Minibinder mutations against an N-acetyltransferase domain-containing protein

This site on an N-acetyltransferase domain-containing protein posed a mixed chemical problem. Much of it consisted of loops in which aspartates and glutamates lay among prolines and exposed backbone, while a cluster of aromatic side chains projected from the neighboring helices and strands. A binder had to fit a surface where charged, polar and greasy groups sat close together.

Target sequence: MTELRTDRLTLRRWRDADLEPWAAMNADPEVREHLGDPLTREQSDASVARFQAEFDRRGYGWWAVEVQATGEFIGFAGLDEVDDGMPFTGVEIGWRLARPAWGQGYATEAALAVLAHGFDTLELAEILAVTTAANLRSQAVMRRIGMTRDPAEDFDDPAAPEGPLRPNVLFRIARGARG

Starting binder, a helical minibinder of 74 residues: NEAEEEFLQIVFAMIDALQEFLAENKHNPKVDPRVIALARFRLRELLEILANFSGGSKSIVKEVLDELWAKRRF

In silico complex, binder last:
């Protein structure tokens, strides 16, 4: 079972104890600001079942992020295949942390470990990131880890609800770029 | 109206079929990658038809798109 370790974080498989704090994140409309309506507990639990199934199938996915010093679950970071309905293909990086964990560099730290894994272990030539145009915090992390955006690749997500979730941006980083 | 709803049911069925096909086949090396690429292109075209839909059945379209969105943006 693959775990990723950083100075302060362990990126690991999900545990039953993660379900409640994960559901609390998914019920919080501020955490979901750029993702749509809050999830029910059932929807939240089902997402973990899907994450675990993808790990079983391909050996990578959305890792649970734990702070080493406290053992606290603070969210996820990882890799997934770009959704089939997108105007591009590839492997995307993503993260989402609980609000108390923001502002400590954890997203950047986790994302750098995930990029290293994707380039060095999975031997990906390129990694993508997708977020709404309004999600400036995530875009800042994408820039900080060395990803770049070409405005010509901005796109509308046809599955997104009408409104601010529909305009999206695409970031890329190639293996060998500073990250 | 009935004609509009019949059209939408066909579009929904095509989306479902393409998603199932891609889930079963996009990692299968025996399937021609051009077929996978065409299936992805068709899926995006159908989603764009729904996203731009302005008919009287727009609430049904919204339900379907919201369901697809929730699966993807957990």

Every structure and binding change described here was computed, and none was measured. Each design was made from, and compared with, the best sequence so far, called the template.

The first design, R72Y in the binder's third helix, greatly reduced predicted binding. R72 had rested against target D83 and formed salt bridges with target D83 and D157. With tyrosine there, the binder could not be placed reliably, so its new contacts were unknown. A neutral ring cannot pair with carboxylates as arginine does, and the likely cost was a charged link between two acidic loops. The starting sequence remained the template.

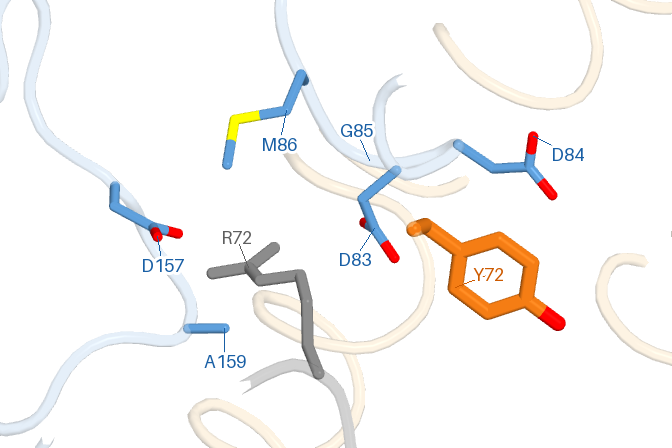
R72Y laid onto the template's pose, with the old side chain in gray, the new one in orange and target residues, including D83 and D157, in blue. Each close-up shows one of several predicted models, with close polar atoms joined by dashes; the description keeps to bonds found in a majority of the models.

W69I, also in the third helix, came out far behind in the prediction. The tryptophan had lain against target L35, A159, A160, P161 and L165 and hydrogen-bonded to the backbone of L35. The variant had no dependable position on the target. Isoleucine is much smaller and lacks the indole NH, so in this template it probably could not span the same loops. The mutation was dropped.

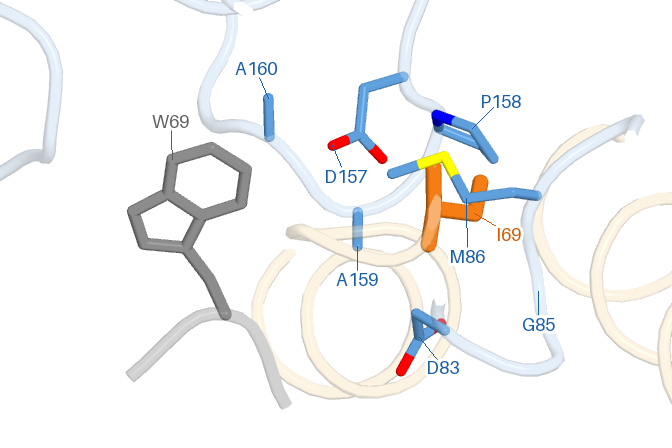
W69I laid onto the template's pose, near target D157, P158, A159 and A160.

With R40A, in the second helix, predicted binding was reduced. R40 had formed a salt bridge with target D84, hydrogen-bonded to the backbone of target M86 and F88, and touched target T89. Alanine made no lasting contact. Binder H27 and R44 settled against target E81 and G85, respectively, but binder W69 lost target L35 and binder R73 lost its backbone hydrogen bond to target R32. This suggested that R40 helped seat the binder as a whole, and the arginine stayed.

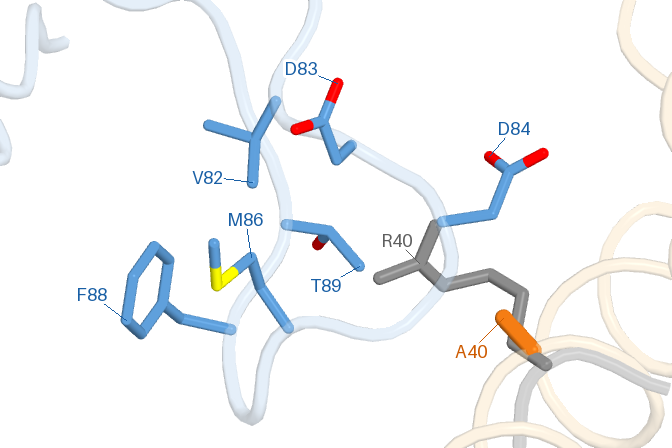
R40A beside target D84, M86, F88 and T89.

K26E, in the loop after the first helix, left predicted binding sharply reduced. The lysine had formed salt bridges with target E81 and D84 and leaned against the latter. No trustworthy arrangement of the complex emerged for the variant. Reversing the charge presumably turned attraction into repulsion at this acidic patch, and the template kept K26.

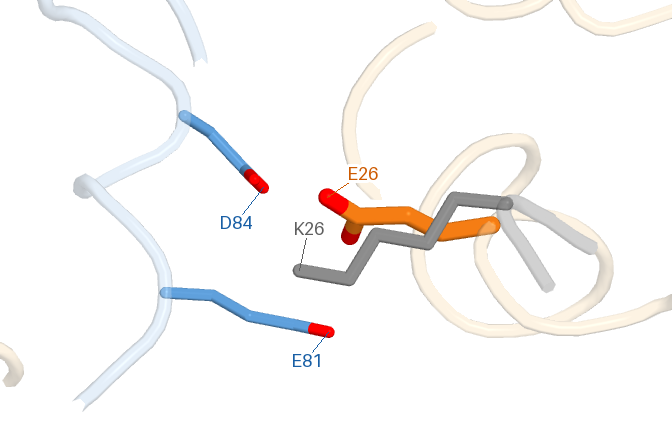
K26E with target E81 and D84.

The design carrying L22F, in the first helix, fell behind the template in the prediction. Phenylalanine touched target D84 just as leucine had, while binder E48 lost its contact with target P158. The larger ring found no new partner and may have nudged the binder out of its fit. L22 was retained.

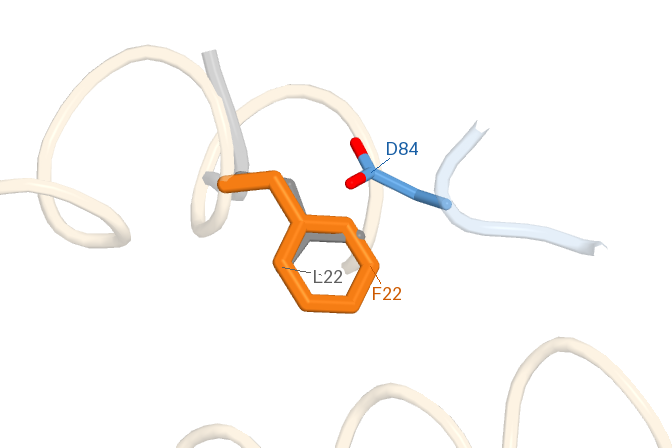
L22F next to target D84.

E48I, in the second helix, improved predicted binding. Both side chains lay against target P158, so the partner stayed the same and only the chemistry changed. A branched hydrocarbon plausibly suited the nonpolar proline ring better than glutamate did, and removing a negative charge near an acidic loop may also have helped. The E48I design became the template.

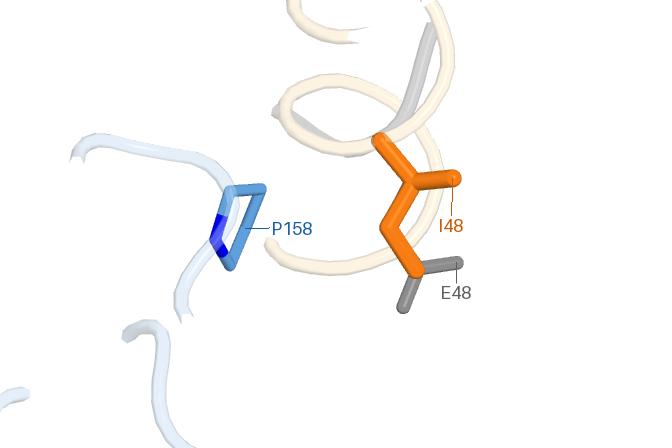
E48I against target P158.

V64Y, in the third helix, came out ahead of that new template in the prediction. Neither valine nor tyrosine made a persistent contact with the target. Elsewhere, binder W69 lost its hydrogen bond to target L35 and its packing against target L35 and A159. The contacts did not explain the gain, although an effect on the binder's own helix packing was possible. The mutation was carried forward, making E48I+V64Y the template.

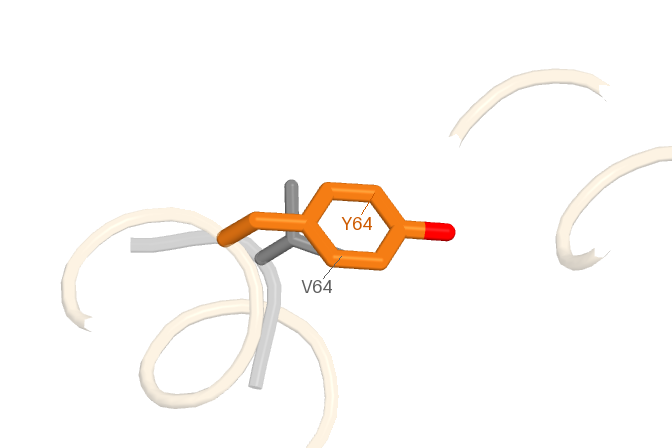
V64Y, with no target residue near enough to be drawn.

Predicted binding was reduced by F74Y, at the binder's C-terminus. F74 had nestled among target W22, F51, W62 and F76, while its backbone hydrogen-bonded to target R32 and R96. Tyrosine kept most of this, touched R96 and added a hydrogen bond to W62, but it lost W22. Binder W69 also regained target A159 and its hydrogen bond to target L35. The aromatic pocket seemed to prefer a wholly nonpolar ring, perhaps because burying a hydroxyl cost more than the new bond repaid. F74 was kept.

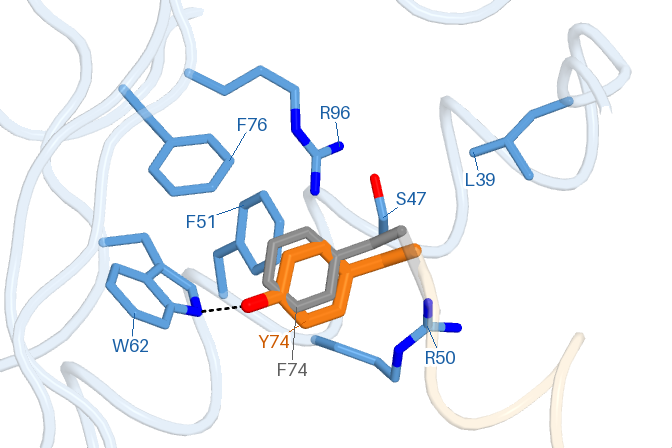
F74Y among target F51, W62, F76 and R96.

L47K, in the second helix, also reduced predicted binding. Lysine lay against target P158 as leucine had, and binder W69 regained target A159. Despite the acidic residues in these loops, the lysine formed no salt bridge. An unpaired charge was probably a poorer cover for the proline than leucine, and the template did not change.

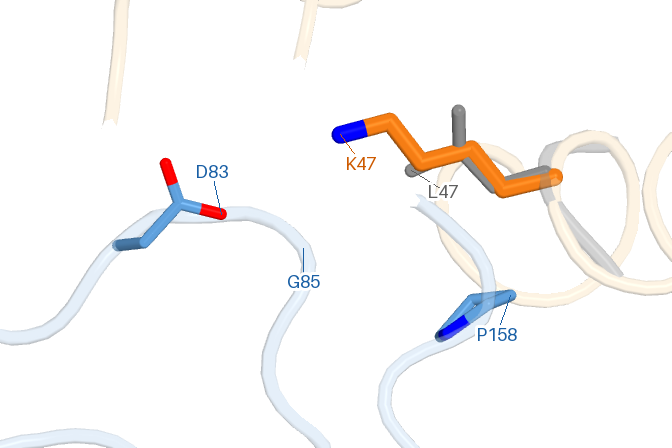
L47K near target D83, G85 and P158.

V35D, earlier in the second helix, came out behind in the prediction. Neither residue held any steady contact with the target, and binder W69 recovered target A159 and its hydrogen bond to target L35, so the interface offered no clear reason. Aspartate is a poor helix former and costly to bury, and it may have disturbed the binder's fold. The mutation was not kept.

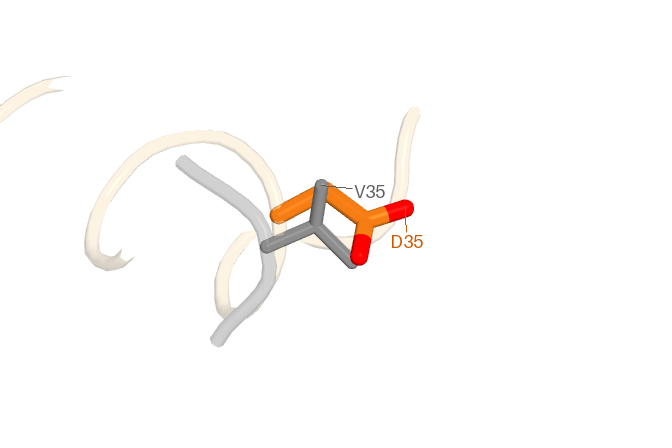
V35D, with no target residue within drawing range.

F74R, at the C-terminus, gave reduced predicted binding. Arginine still touched target W62 and F76, kept the backbone hydrogen bond to target R96 and formed a new salt bridge with target E92. It gave up target W22 and F51 and the backbone hydrogen bond to target R32. As with tyrosine, a new polar interaction apparently failed to make up for a less complete fit in the aromatic pocket. Phenylalanine stayed.

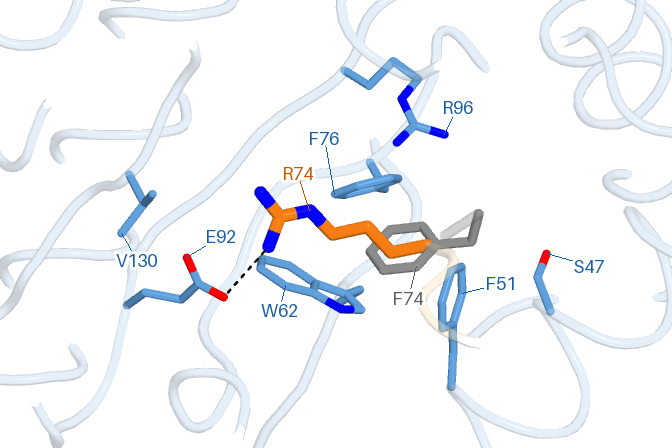
F74R among target F51, W62, F76, E92 and R96.

W69I, now made on the E48I+V64Y template, left predicted binding essentially unchanged. Here the tryptophan had touched only target A160 and P161, and isoleucine touched target A159 instead. Binder L47 and A51 also reached A159, with A51 leaving target P158. Binder R44 moved against P158 and lost its hydrogen bonds to the backbone of target G85 and D156.

The contrast with the earlier W69I design showed that a mutation's effect could depend on its background. W69 had already shed several partners when V64Y came in, so there was probably less to lose. With no gain, the template kept its tryptophan.

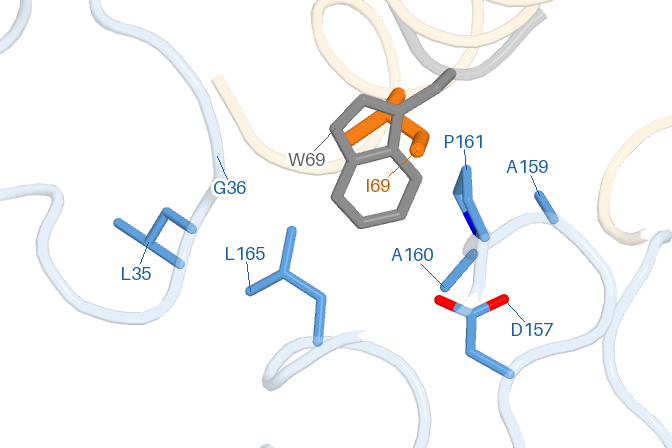
W69I near target L35, A159, A160, P161 and L165.

R44K, in the second helix, put the design far behind in the prediction. Lysine preserved the positive charge and the contact with target P87, but it lost arginine's hydrogen bonds to the backbone of target G85 and D156. Binder W69 regained its hydrogen bond to target L35. The broad guanidinium group could probably bridge two loops in a way that a single amine could not. Those bonds may not have been the whole explanation, since the preceding design lost them without penalty, though it gained packing in exchange. R44 was retained.

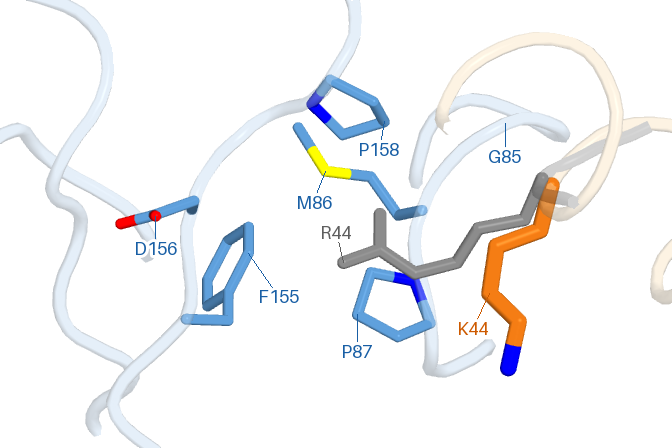
R44K with target G85, P87, D156 and P158.

For K71E, in the third helix, predicted binding was reduced. Lysine had only grazed target R50, whereas the glutamate residue hydrogen-bonded to it through its backbone. Binder W69 again recovered target A159 and the hydrogen bond to target L35. The opposite charges formed no salt bridge, and the contacts left the loss unexplained. Extra negative charge may simply have suited this largely acidic site poorly. K71 stayed.

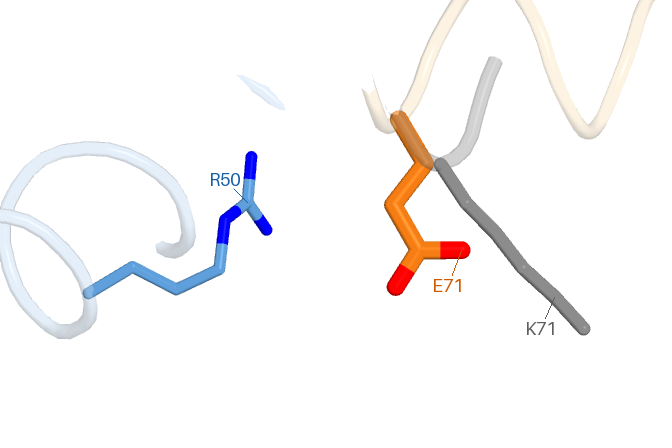
K71E beside target R50.

L22N, in the first helix, trailed the template in the prediction. Asparagine lost leucine's contact with target D84. Binder K26 also stopped resting against D84, and binder K58 lost its salt bridge with target E162. Taken with L22F, this suggested that a medium-sized aliphatic side chain fitted here better than a larger ring or a small polar group. The mutation was set aside.

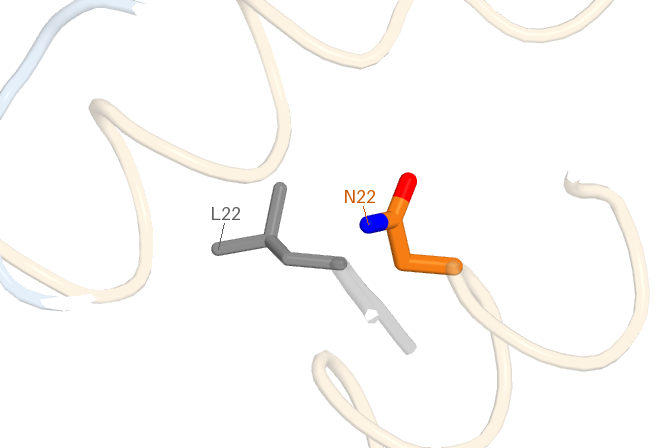
L22N, with the old binder laid onto the new pose and no target residue close enough to be drawn.

The best design overall was E48I+V64Y. It came out far ahead of the starting binder in the prediction, and its interface was modelled with confidence.

Final sequence: NEAEEEFLQIVFAMIDALQEFLAENKHNPKVDPRVIALARFRLRELLIILANFSGGSKSIVKEYLDELWAKRRF

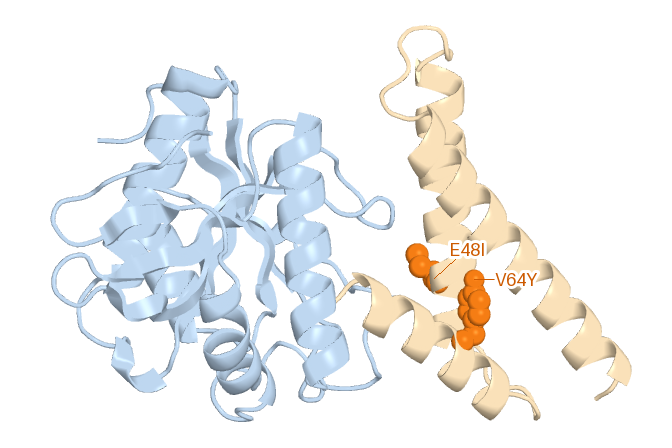
The whole final complex, with the target in pale blue, the binder in pale orange and the side chains changed by E48I+V64Y as orange spheres.

The predictions favored a binder that met the acidic loops with well-placed positive side chains: K26 at target E81 and D84, R40 at target D84, and R72 at target D83 and D157. Binder position 44 favored arginine, which reached the target backbone where lysine did not. Binder H27, L43, A51 and K58 also contacted the target but were never varied.

The nonpolar parts of the site favored leucine at binder position 47 and isoleucine at 48 over target P158, and phenylalanine at binder position 74 in the aromatic pocket. Elsewhere in the binder, leucine was preferred at 22, tyrosine at 64 helped without a steady target contact, and the need for tryptophan at 69 depended on the template. The changes to avoid in these predictions were removing or reversing the paired positive charges, placing a charge against target P158, putting polar groups into the aromatic pocket, and introducing acids at binder positions 35 or 71.